# Fitting an antibody to a hydrophobic acyltransferase surface

How does an antibody cover an oily surface without burying polar groups that then lack partners? This site, on UDP-3-O-(3-hydroxymyristoyl)glucosamine N-acyltransferase from a Bacteroidales bacterium, mixes aromatic and aliphatic side chains with polar ones. Nothing here is assayed: all structures and binding effects are model predictions.

Target: MEFTAPQIADFIQGTIVGDPSVKVKSFSKIEEGQPGTLSFLSNPKYNQYIYDCNASVILVNKDFEPEKEVKGTLIKVENAY

Starting antibody Fv: VH: EVQLQQSGPELEKPGASVKISCKASGYTLTLSKMNWVKQSNGKSLEWIGNIFPELGLKSYNQKFKGRATLTVDKSSSTAYMQLKSLTSEDSAVYYCARDLDLIPSMAYWGQGTTLTVSS VL: DIQMTQSPASLSASVGETVTITCRASKNIEYGLAWYQQKQGKSPQLLVYNANNLAEGVPSRFSGSGSGTQFSLKINSLQPEDFGSYYCQHTKGAVHTFGGGTKLEIK

Co-folded model of the target and the binder:
Amino acid sequence: MEFTAPQIADFIQGTIVGDPSVKVKSFSKIEEGQPGTLSFLSNPKYNQYIYDCNASVILVNKDFEPEKEVKGTLIKVENAY
Amino acid sequence: EVQLQQSGPELEKPGASVKISCKASGYTLTLSKMNWVKQSNGKSLEWIGNIFPELGLKSYNQKFKGRATLTVDKSSSTAYMQLKSLTSEDSAVYYCARDLDLIPSMAYWGQGTTLTVSS
Amino acid sequence: DIQMTQSPASLSASVGETVTITCRASKNIEYGLAWYQQKQGKSPQLLVYNANNLAEGVPSRFSGSGSGTQFSLKINSLQPEDFGSYYCQHTKGAVHTFGGGTKLEIK
């Protein structure tokens, strides 16, 4: 089963940043993100993994500010940690 | 399979508080929310609220906001619903129910917990 | 808040008949609707999610349809085990609301 970024954002009441047309089928850890997967970046300890993460959608805290380009679409959520 | 086991029946007086537990076991659903549902007299269903355990995100039906509190202990895979300032109208069966991953539809239900509030 | 109007409140039918239960949402909820079945003395069970997807293990004689504000649950060729109560629930956004329910009884 596939999910679009808008469907995920509605599920978690998040805000999409980036391409809203991306789709995901499964979960992956932020350090092992693959195309077509959804990853969480909730613990700031793991912030550095986001820049090499290939997940199509990454859930981040609403206050997260990327320092460089991120490959996937971000969905900003309250209380991501 | 995911299984949800709720705590046993509760008998309380008006004005008291109650805390109902819901322990999850079986295959882990990491992208799903735990919901709480009230059923009065075996008829109408009322959604109380849900919690997304991974992020701690909570949502409440306005009718229960301020009286219901949803929490999760991830280490024990147990969700809790606390309801305070009880009245006789709170007498009902309460269910926990878990969504499918990323689908806000309750696929897995606990057995229900009967709450009786009487003076 | 989004209000759900479910009809009929009760319905009598015979084994082998086809029945339809409807739900109307007060606002556009796209495909964000679920259907549940509850048999006497048991917990509810999911039948349909996202308006038209059958849950795992649900017989194909059940079908959901609709989008926007008008939704239906259809049960073809009723079986004895189908009698009980049915509920719709909207699932759009943060707050989710049930319809009033339909009691399906044997005629």

HC and LC denote the antibody's heavy and light chains, each numbered sequentially. Every variant is built on, and compared with, the best design so far.

## Variant 1

Problem: What does HC Ile103Leu, which moves a branch point in CDR-H3, do?

Solution: Predicted binding is essentially unchanged, so isoleucine stays. It packs against target Met1 and Phe3, whereas leucine only grazes them and Phe11, suggesting that this packing contributes little.

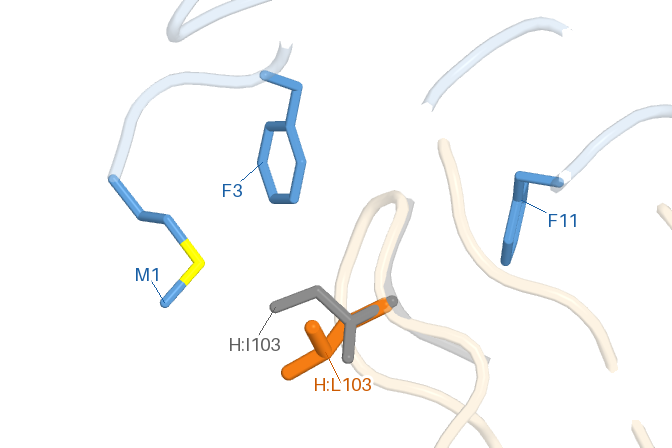
HC Ile103Leu (old side chain gray, new orange) with target Met1, Phe3 and Phe11 (blue). Dashes in these pictures mark polar contacts in a single prediction; only those that persist from model to model count as bonds in the text.

## Variant 2

Problem: How does HC Leu55Ser/Ser59Glu/Leu102Ile, spanning CDR-H2 and CDR-H3, fare?

Solution: It is predicted to diminish binding sharply and is dropped. HC Leu102 originally rests on target Phe3, Ile8 and Phe11, while HC Leu55 and Ser59 make only glancing contacts. The variant cannot be placed reliably, leaving the cause open.

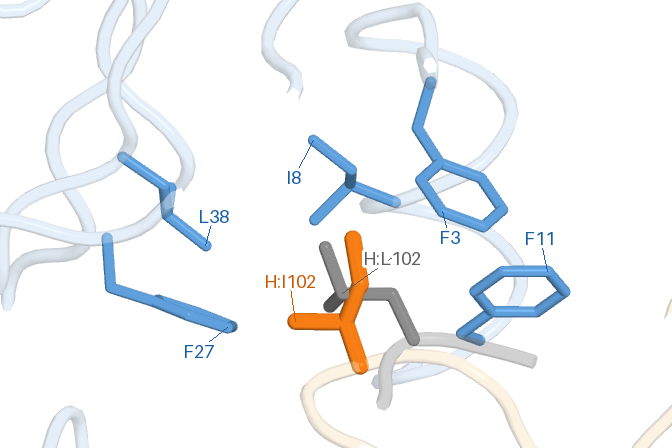
HC Leu102Ile with target Phe3, Ile8, Phe11, Phe27 and Leu38.

## Variant 3

Problem: What follows from HC Leu31His/Leu102Ile with LC Ala94Val?

Solution: Predicted binding falls steeply, and the variant is discarded. Again no dependable pose emerges. Histidine brings polarity where CDR-H1 meets target Leu38 and Phe40, and valine adds bulk where CDR-L3 meets target Gln13. HC Leu102Ile, shared with variant 2, is suspect but not isolated.

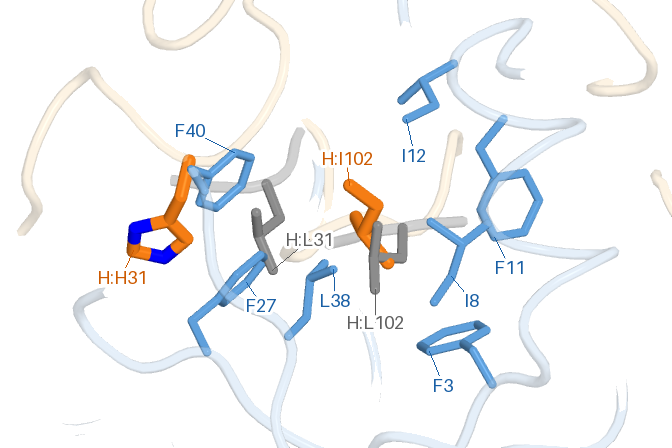
HC Leu31His/Leu102Ile with target Phe3, Ile8, Phe11, Leu38 and Phe40.

## Variant 4

Problem: What happens when HC Leu57Gln puts an amide in CDR-H2?

Solution: The substitution is predicted to boost binding and is kept. Leucine merely brushes target Ile12 and Glu78; glutamine hydrogen-bonds to target Gln13 and packs against Val77. HC Leu55 also settles against target Ser42. An amide on a flexible stem seems suited to this mixed border.

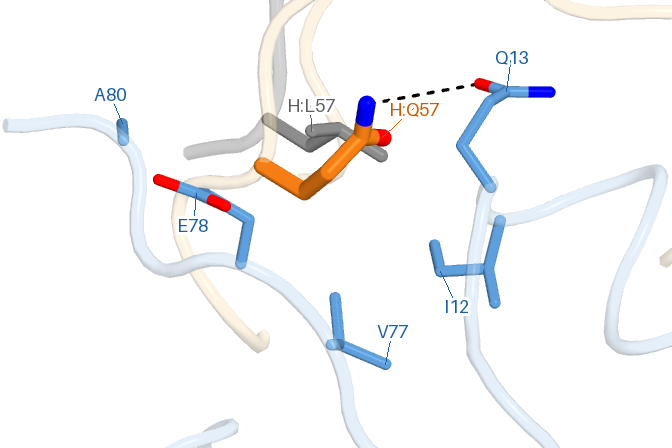
HC Leu57Gln with target Ile12, Gln13, Val77 and Glu78.

## Variant 5

Problem: HC Asp101Ser removes a charge from CDR-H3. With what result?

Solution: It is predicted to diminish binding, so aspartate remains. Both residues only skim target Phe3. Elsewhere, HC Gln57 trades its contacts with target Gln13 and Val77 for a hydrogen bond to the Ile12 backbone, suggesting an indirect effect.

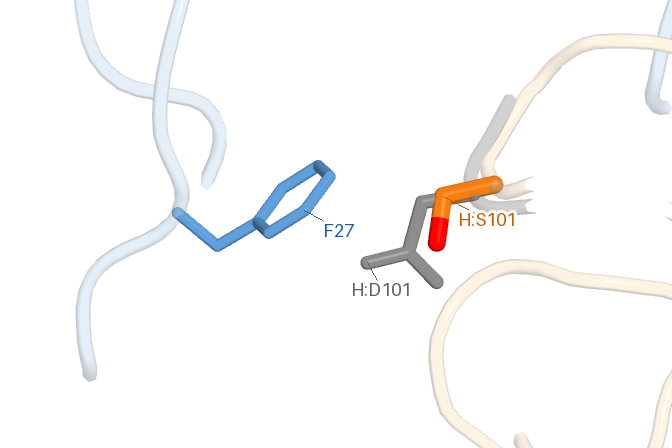
HC Asp101Ser with target Phe27.

## Variant 6

Problem: What is the effect of removing a CDR-H2 ring with HC Phe52Leu?

Solution: Predicted binding holds about level, and phenylalanine is retained. The ring lies against target Phe11 and Ile12, while leucine scarcely reaches Ile12. New packing of HC Asp101 and Leu102 on target Phe27 may compensate.

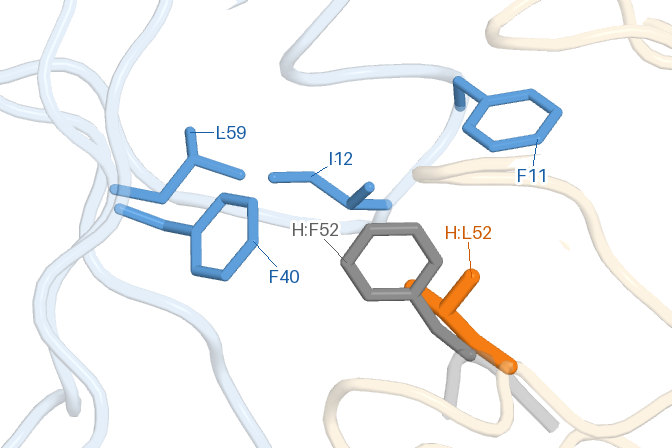
HC Phe52Leu with target Phe11, Ile12, Phe40 and Leu59.

## Variant 7

Problem: How does deleting a CDR-H1 hydroxyl with HC Ser32Ala affect the design?

Solution: No real change in binding is predicted, and serine stays. Either residue sits just within reach of target Phe11, so the hydroxyl appears dispensable, although LC Gly93 loses its backbone hydrogen bond to target Asp10.

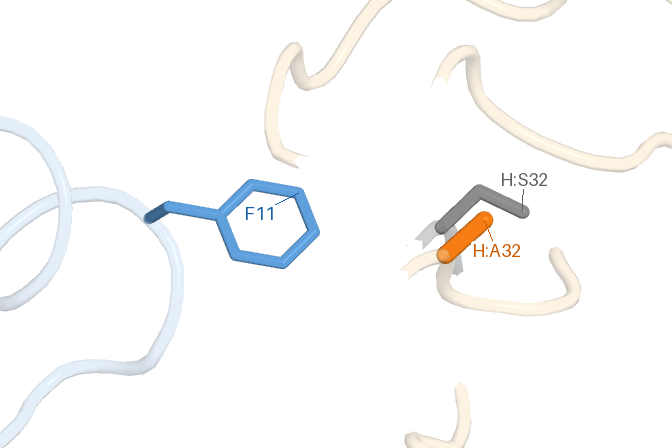
HC Ser32Ala with target Phe11.

## Variant 8

Problem: What comes of placing a ring in CDR-H1 with HC Leu31Phe?

Solution: Phenylalanine is predicted to boost binding and is carried forward. It keeps leucine's contacts with target Phe27, Leu38 and Phe40 and adds Ser39 and Leu59. Fuller coverage of this largely hydrophobic patch probably outweighs the loss of the hydrogen bond from HC Gln57 to target Gln13.

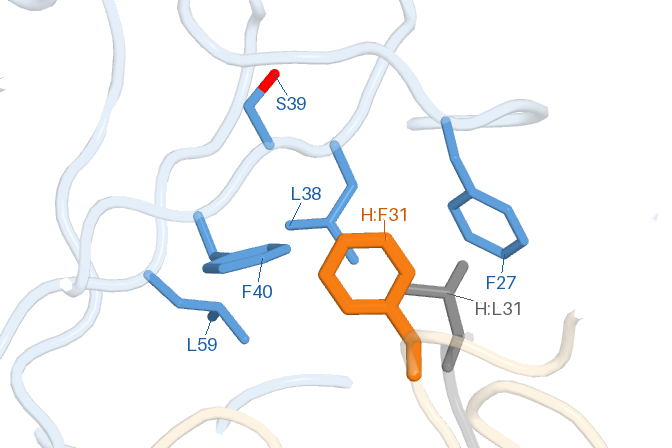
HC Leu31Phe with target Phe27, Leu38, Ser39, Phe40 and Leu59.

## Variant 9

Problem: How does HC Phe31Leu/Leu55Ile with LC Ala55Glu compare?

Solution: A large drop in binding is predicted, so none is kept. HC Leu31 holds only target Phe27 and Leu38. At HC 55, isoleucine leaves target Ser42 and Leu59 for Phe40, Asn79 and a backbone hydrogen bond with Ala80. LC 55, in CDR-L2, has no lasting contact either way. Undoing variant 8 plausibly explains part of the drop.

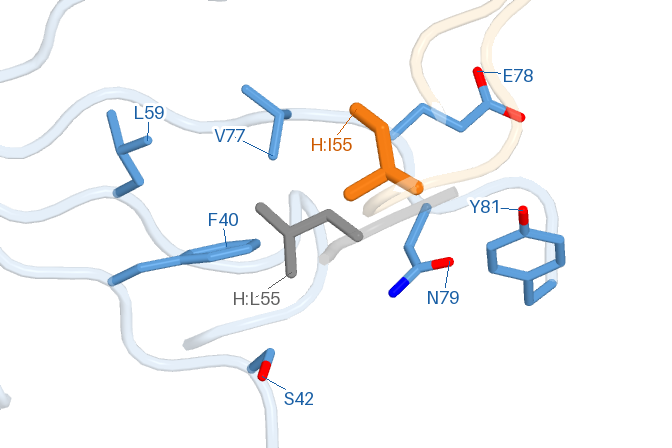
HC Leu55Ile with target Phe40, Ser42, Leu59, Val77 and Asn79.

## Variant 10

Problem: What does HC Gly56Met/Pro104Trp with framework LC Tyr49Ile do?

Solution: The trio is predicted to diminish binding greatly and is set aside. HC Met56 loses glycine's light touch on target Glu78, Ala80 and Tyr81, and LC Ile49 loses tyrosine's packing on target Met1. HC Trp104 meets target Phe11, as proline does. Replacing glycine and proline may reshape both loops, but the effects cannot be separated.

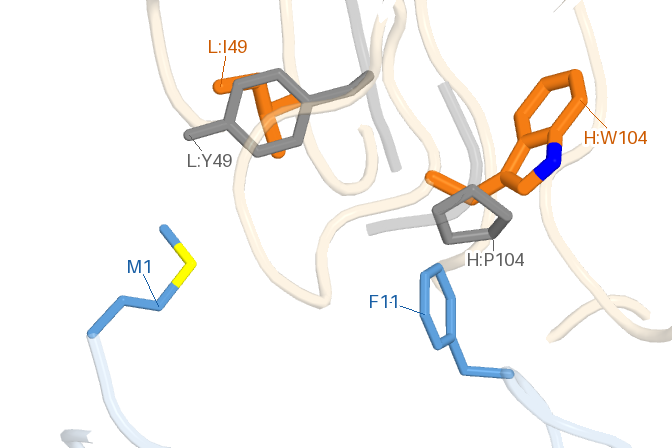
HC Pro104Trp and LC Tyr49Ile with target Met1 and Phe11.

## Variant 11

Problem: HC Leu55Phe/Leu102Phe/Ile103Ser adds two rings and a hydroxyl. What results?

Solution: The combination is predicted to boost binding and becomes the best design so far. HC Phe55 keeps leucine's contacts with target Ser42, Leu59 and Val77, adds Phe40, Val60, Asn61 and Asn79, and forms a backbone-to-backbone hydrogen bond with Ala80. HC Phe102 retains target Phe3 and Leu38, exchanging Ile8, Phe11 and Phe27 for Ser26, while HC Phe31 picks up target Ile8 and Phe11. HC Ser103 gives up target Met1 and Phe3. Broader hydrophobic coverage is a likely reason, though no single substitution can be credited.

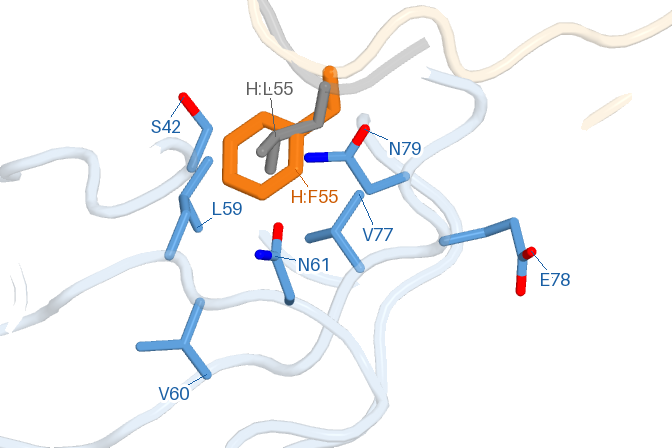
HC Leu55Phe with target Ser42, Leu59, Val60, Asn61, Val77 and Asn79.

## Variant 12

Problem: What does one extra methyl group, from HC Ser103Thr, do?

Solution: It is predicted to diminish binding sharply, so serine stays. Both residues graze target Phe11, and threonine also grazes Phe3. These contacts do not explain so large a loss.

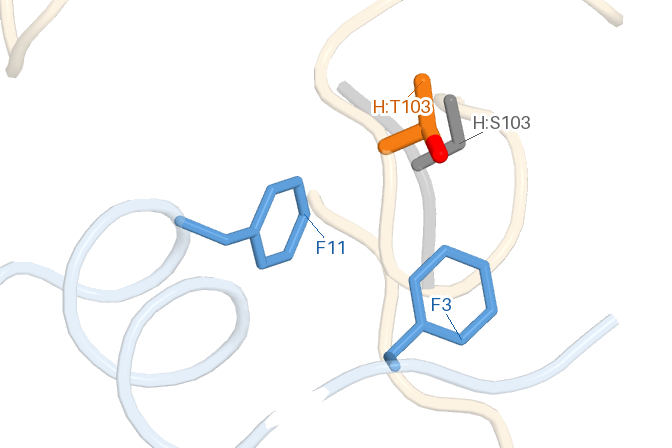
HC Ser103Thr with target Phe3 and Phe11.

## Variant 13

Problem: How do the more polar side chains of HC Thr30Gln/Phe31Tyr/Phe55Tyr fare?

Solution: Binding is predicted to suffer badly, and the variant is rejected. HC Gln30 loses threonine's contact with target Phe27. HC Tyr31 leaves target Ile8, Phe11, Ile12, Leu38 and Leu59, packing only on Phe27 and Phe40. HC Tyr55 hydrogen-bonds to the target Leu59 backbone but loses Phe40, Val60 and Asn61. One new bond may not repay so much lost packing.

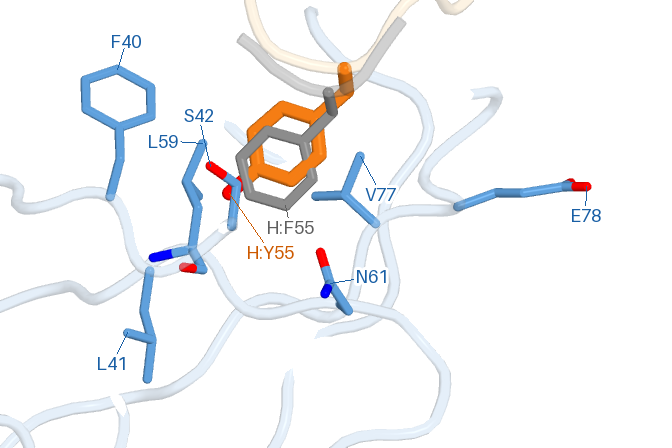
HC Phe55Tyr with target Phe40, Ser42, Leu59, Asn61 and Val77.

## Variant 14

Problem: What happens with an isoleucine in each heavy-chain CDR, HC Leu29Ile/Phe55Ile/Ser103Ile?

Solution: The set is predicted to diminish binding severely and goes no further. HC Ile29 gains target Phe27 and HC Ile103 gains target Phe3, but HC Ile55 swaps the ring's whole network for target Ile12 alone. HC Pro53 also loses its backbone hydrogen bond to target Tyr81, suggesting that CDR-H2 is displaced.

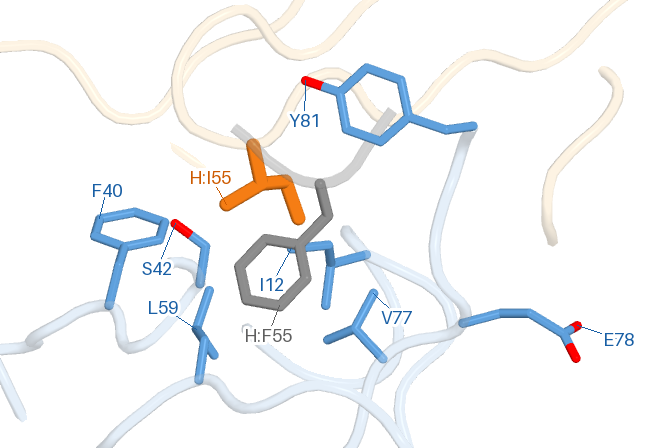
HC Phe55Ile with target Ile12, Phe40, Ser42, Leu59 and Val77.

## Variant 15

Problem: What is the outcome of HC Pro53Phe/Phe55Leu/Ser103Asp?

Solution: Predicted binding is much weaker, and the variant is dropped. HC Phe53 lacks proline's backbone bond to target Tyr81, HC Leu55 keeps only target Phe40, and HC Asp103 sets a charge against target Phe3. Poorer CDR-H2 seating and an ill-matched carboxylate could both contribute.

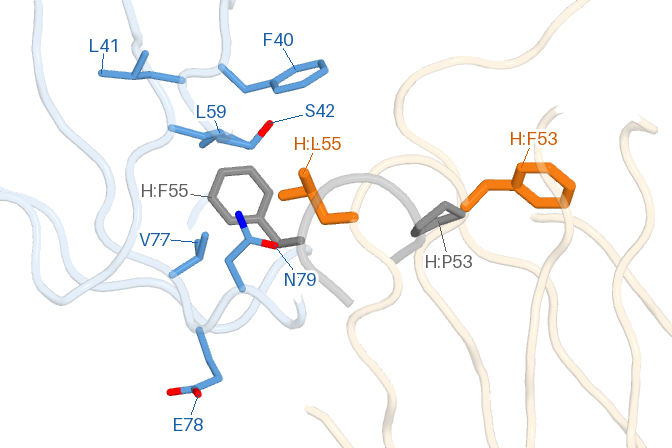
HC Pro53Phe/Phe55Leu with target Phe40, Ser42, Leu59, Val77 and Asn79.

## Variant 16

Problem: What does HC Phe31Tyr do on its own?

Solution: The added hydroxyl is predicted to diminish binding greatly, so phenylalanine stays. Tyrosine again leaves target Ile8, Phe11, Ile12, Leu38 and Leu59, packing only on Phe27 and Phe40, and HC Lys33 loses its hydrogen bond to target Gln13. The hydroxyl probably finds no room or partner in this oily patch, which could by itself account for variant 13.

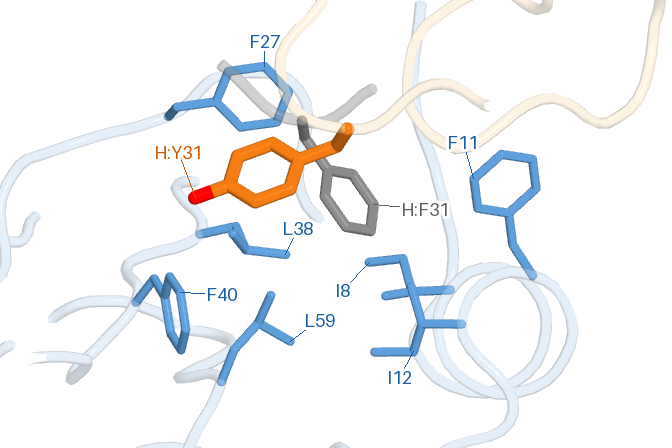
HC Phe31Tyr with target Ile8, Phe11, Ile12, Phe27, Leu38, Phe40 and Leu59.

## The resulting design

The best design overall is variant 11, carrying HC Leu31Phe/Leu55Phe/Leu57Gln/Leu102Phe/Ile103Ser. It is predicted to bind far better than the start, with a confidently modelled interface.

Final antibody Fv: VH: EVQLQQSGPELEKPGASVKISCKASGYTLTFSKMNWVKQSNGKSLEWIGNIFPEFGQKSYNQKFKGRATLTVDKSSSTAYMQLKSLTSEDSAVYYCARDLDFSPSMAYWGQGTTLTVSS VL: DIQMTQSPASLSASVGETVTITCRASKNIEYGLAWYQQKQGKSPQLLVYNANNLAEGVPSRFSGSGSGTQFSLKINSLQPEDFGSYYCQHTKGAVHTFGGGTKLEIK

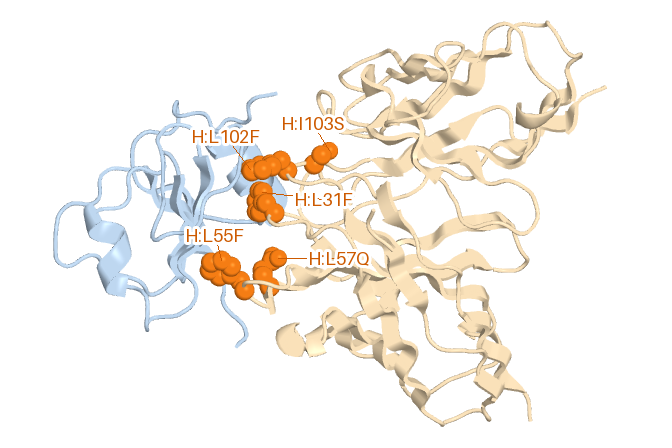
The final complex, with the target pale blue, the antibody pale orange and side chains differing from the start as orange spheres.

## What this target wants

The predictions favor nonpolar rings at the center of the interface. The clearest case is HC Phe31, against target Ile8, Phe11, Ile12, Leu38, Phe40 and Leu59. HC Phe55, reaching from target Phe40 to Asn79, and HC Phe102, by target Phe3 and Leu38, are supported only as part of a combination. HC 52 accepts phenylalanine or leucine.

At the border, they favor hydrogen-bonding groups, notably glutamine at HC 57. In the final model, HC Lys33, Gln57 and Ser59 and the LC Gly93 backbone all engage target Gln13, while the HC Pro53 and Phe55 backbones bond to target Tyr81 and Ala80.

They disfavor tyrosine at HC 31, serine in place of HC Asp101, and threonine in place of HC Ser103. Isoleucine at HC 102 and replacements of HC Phe55 also warrant caution, although these appear only alongside other substitutions.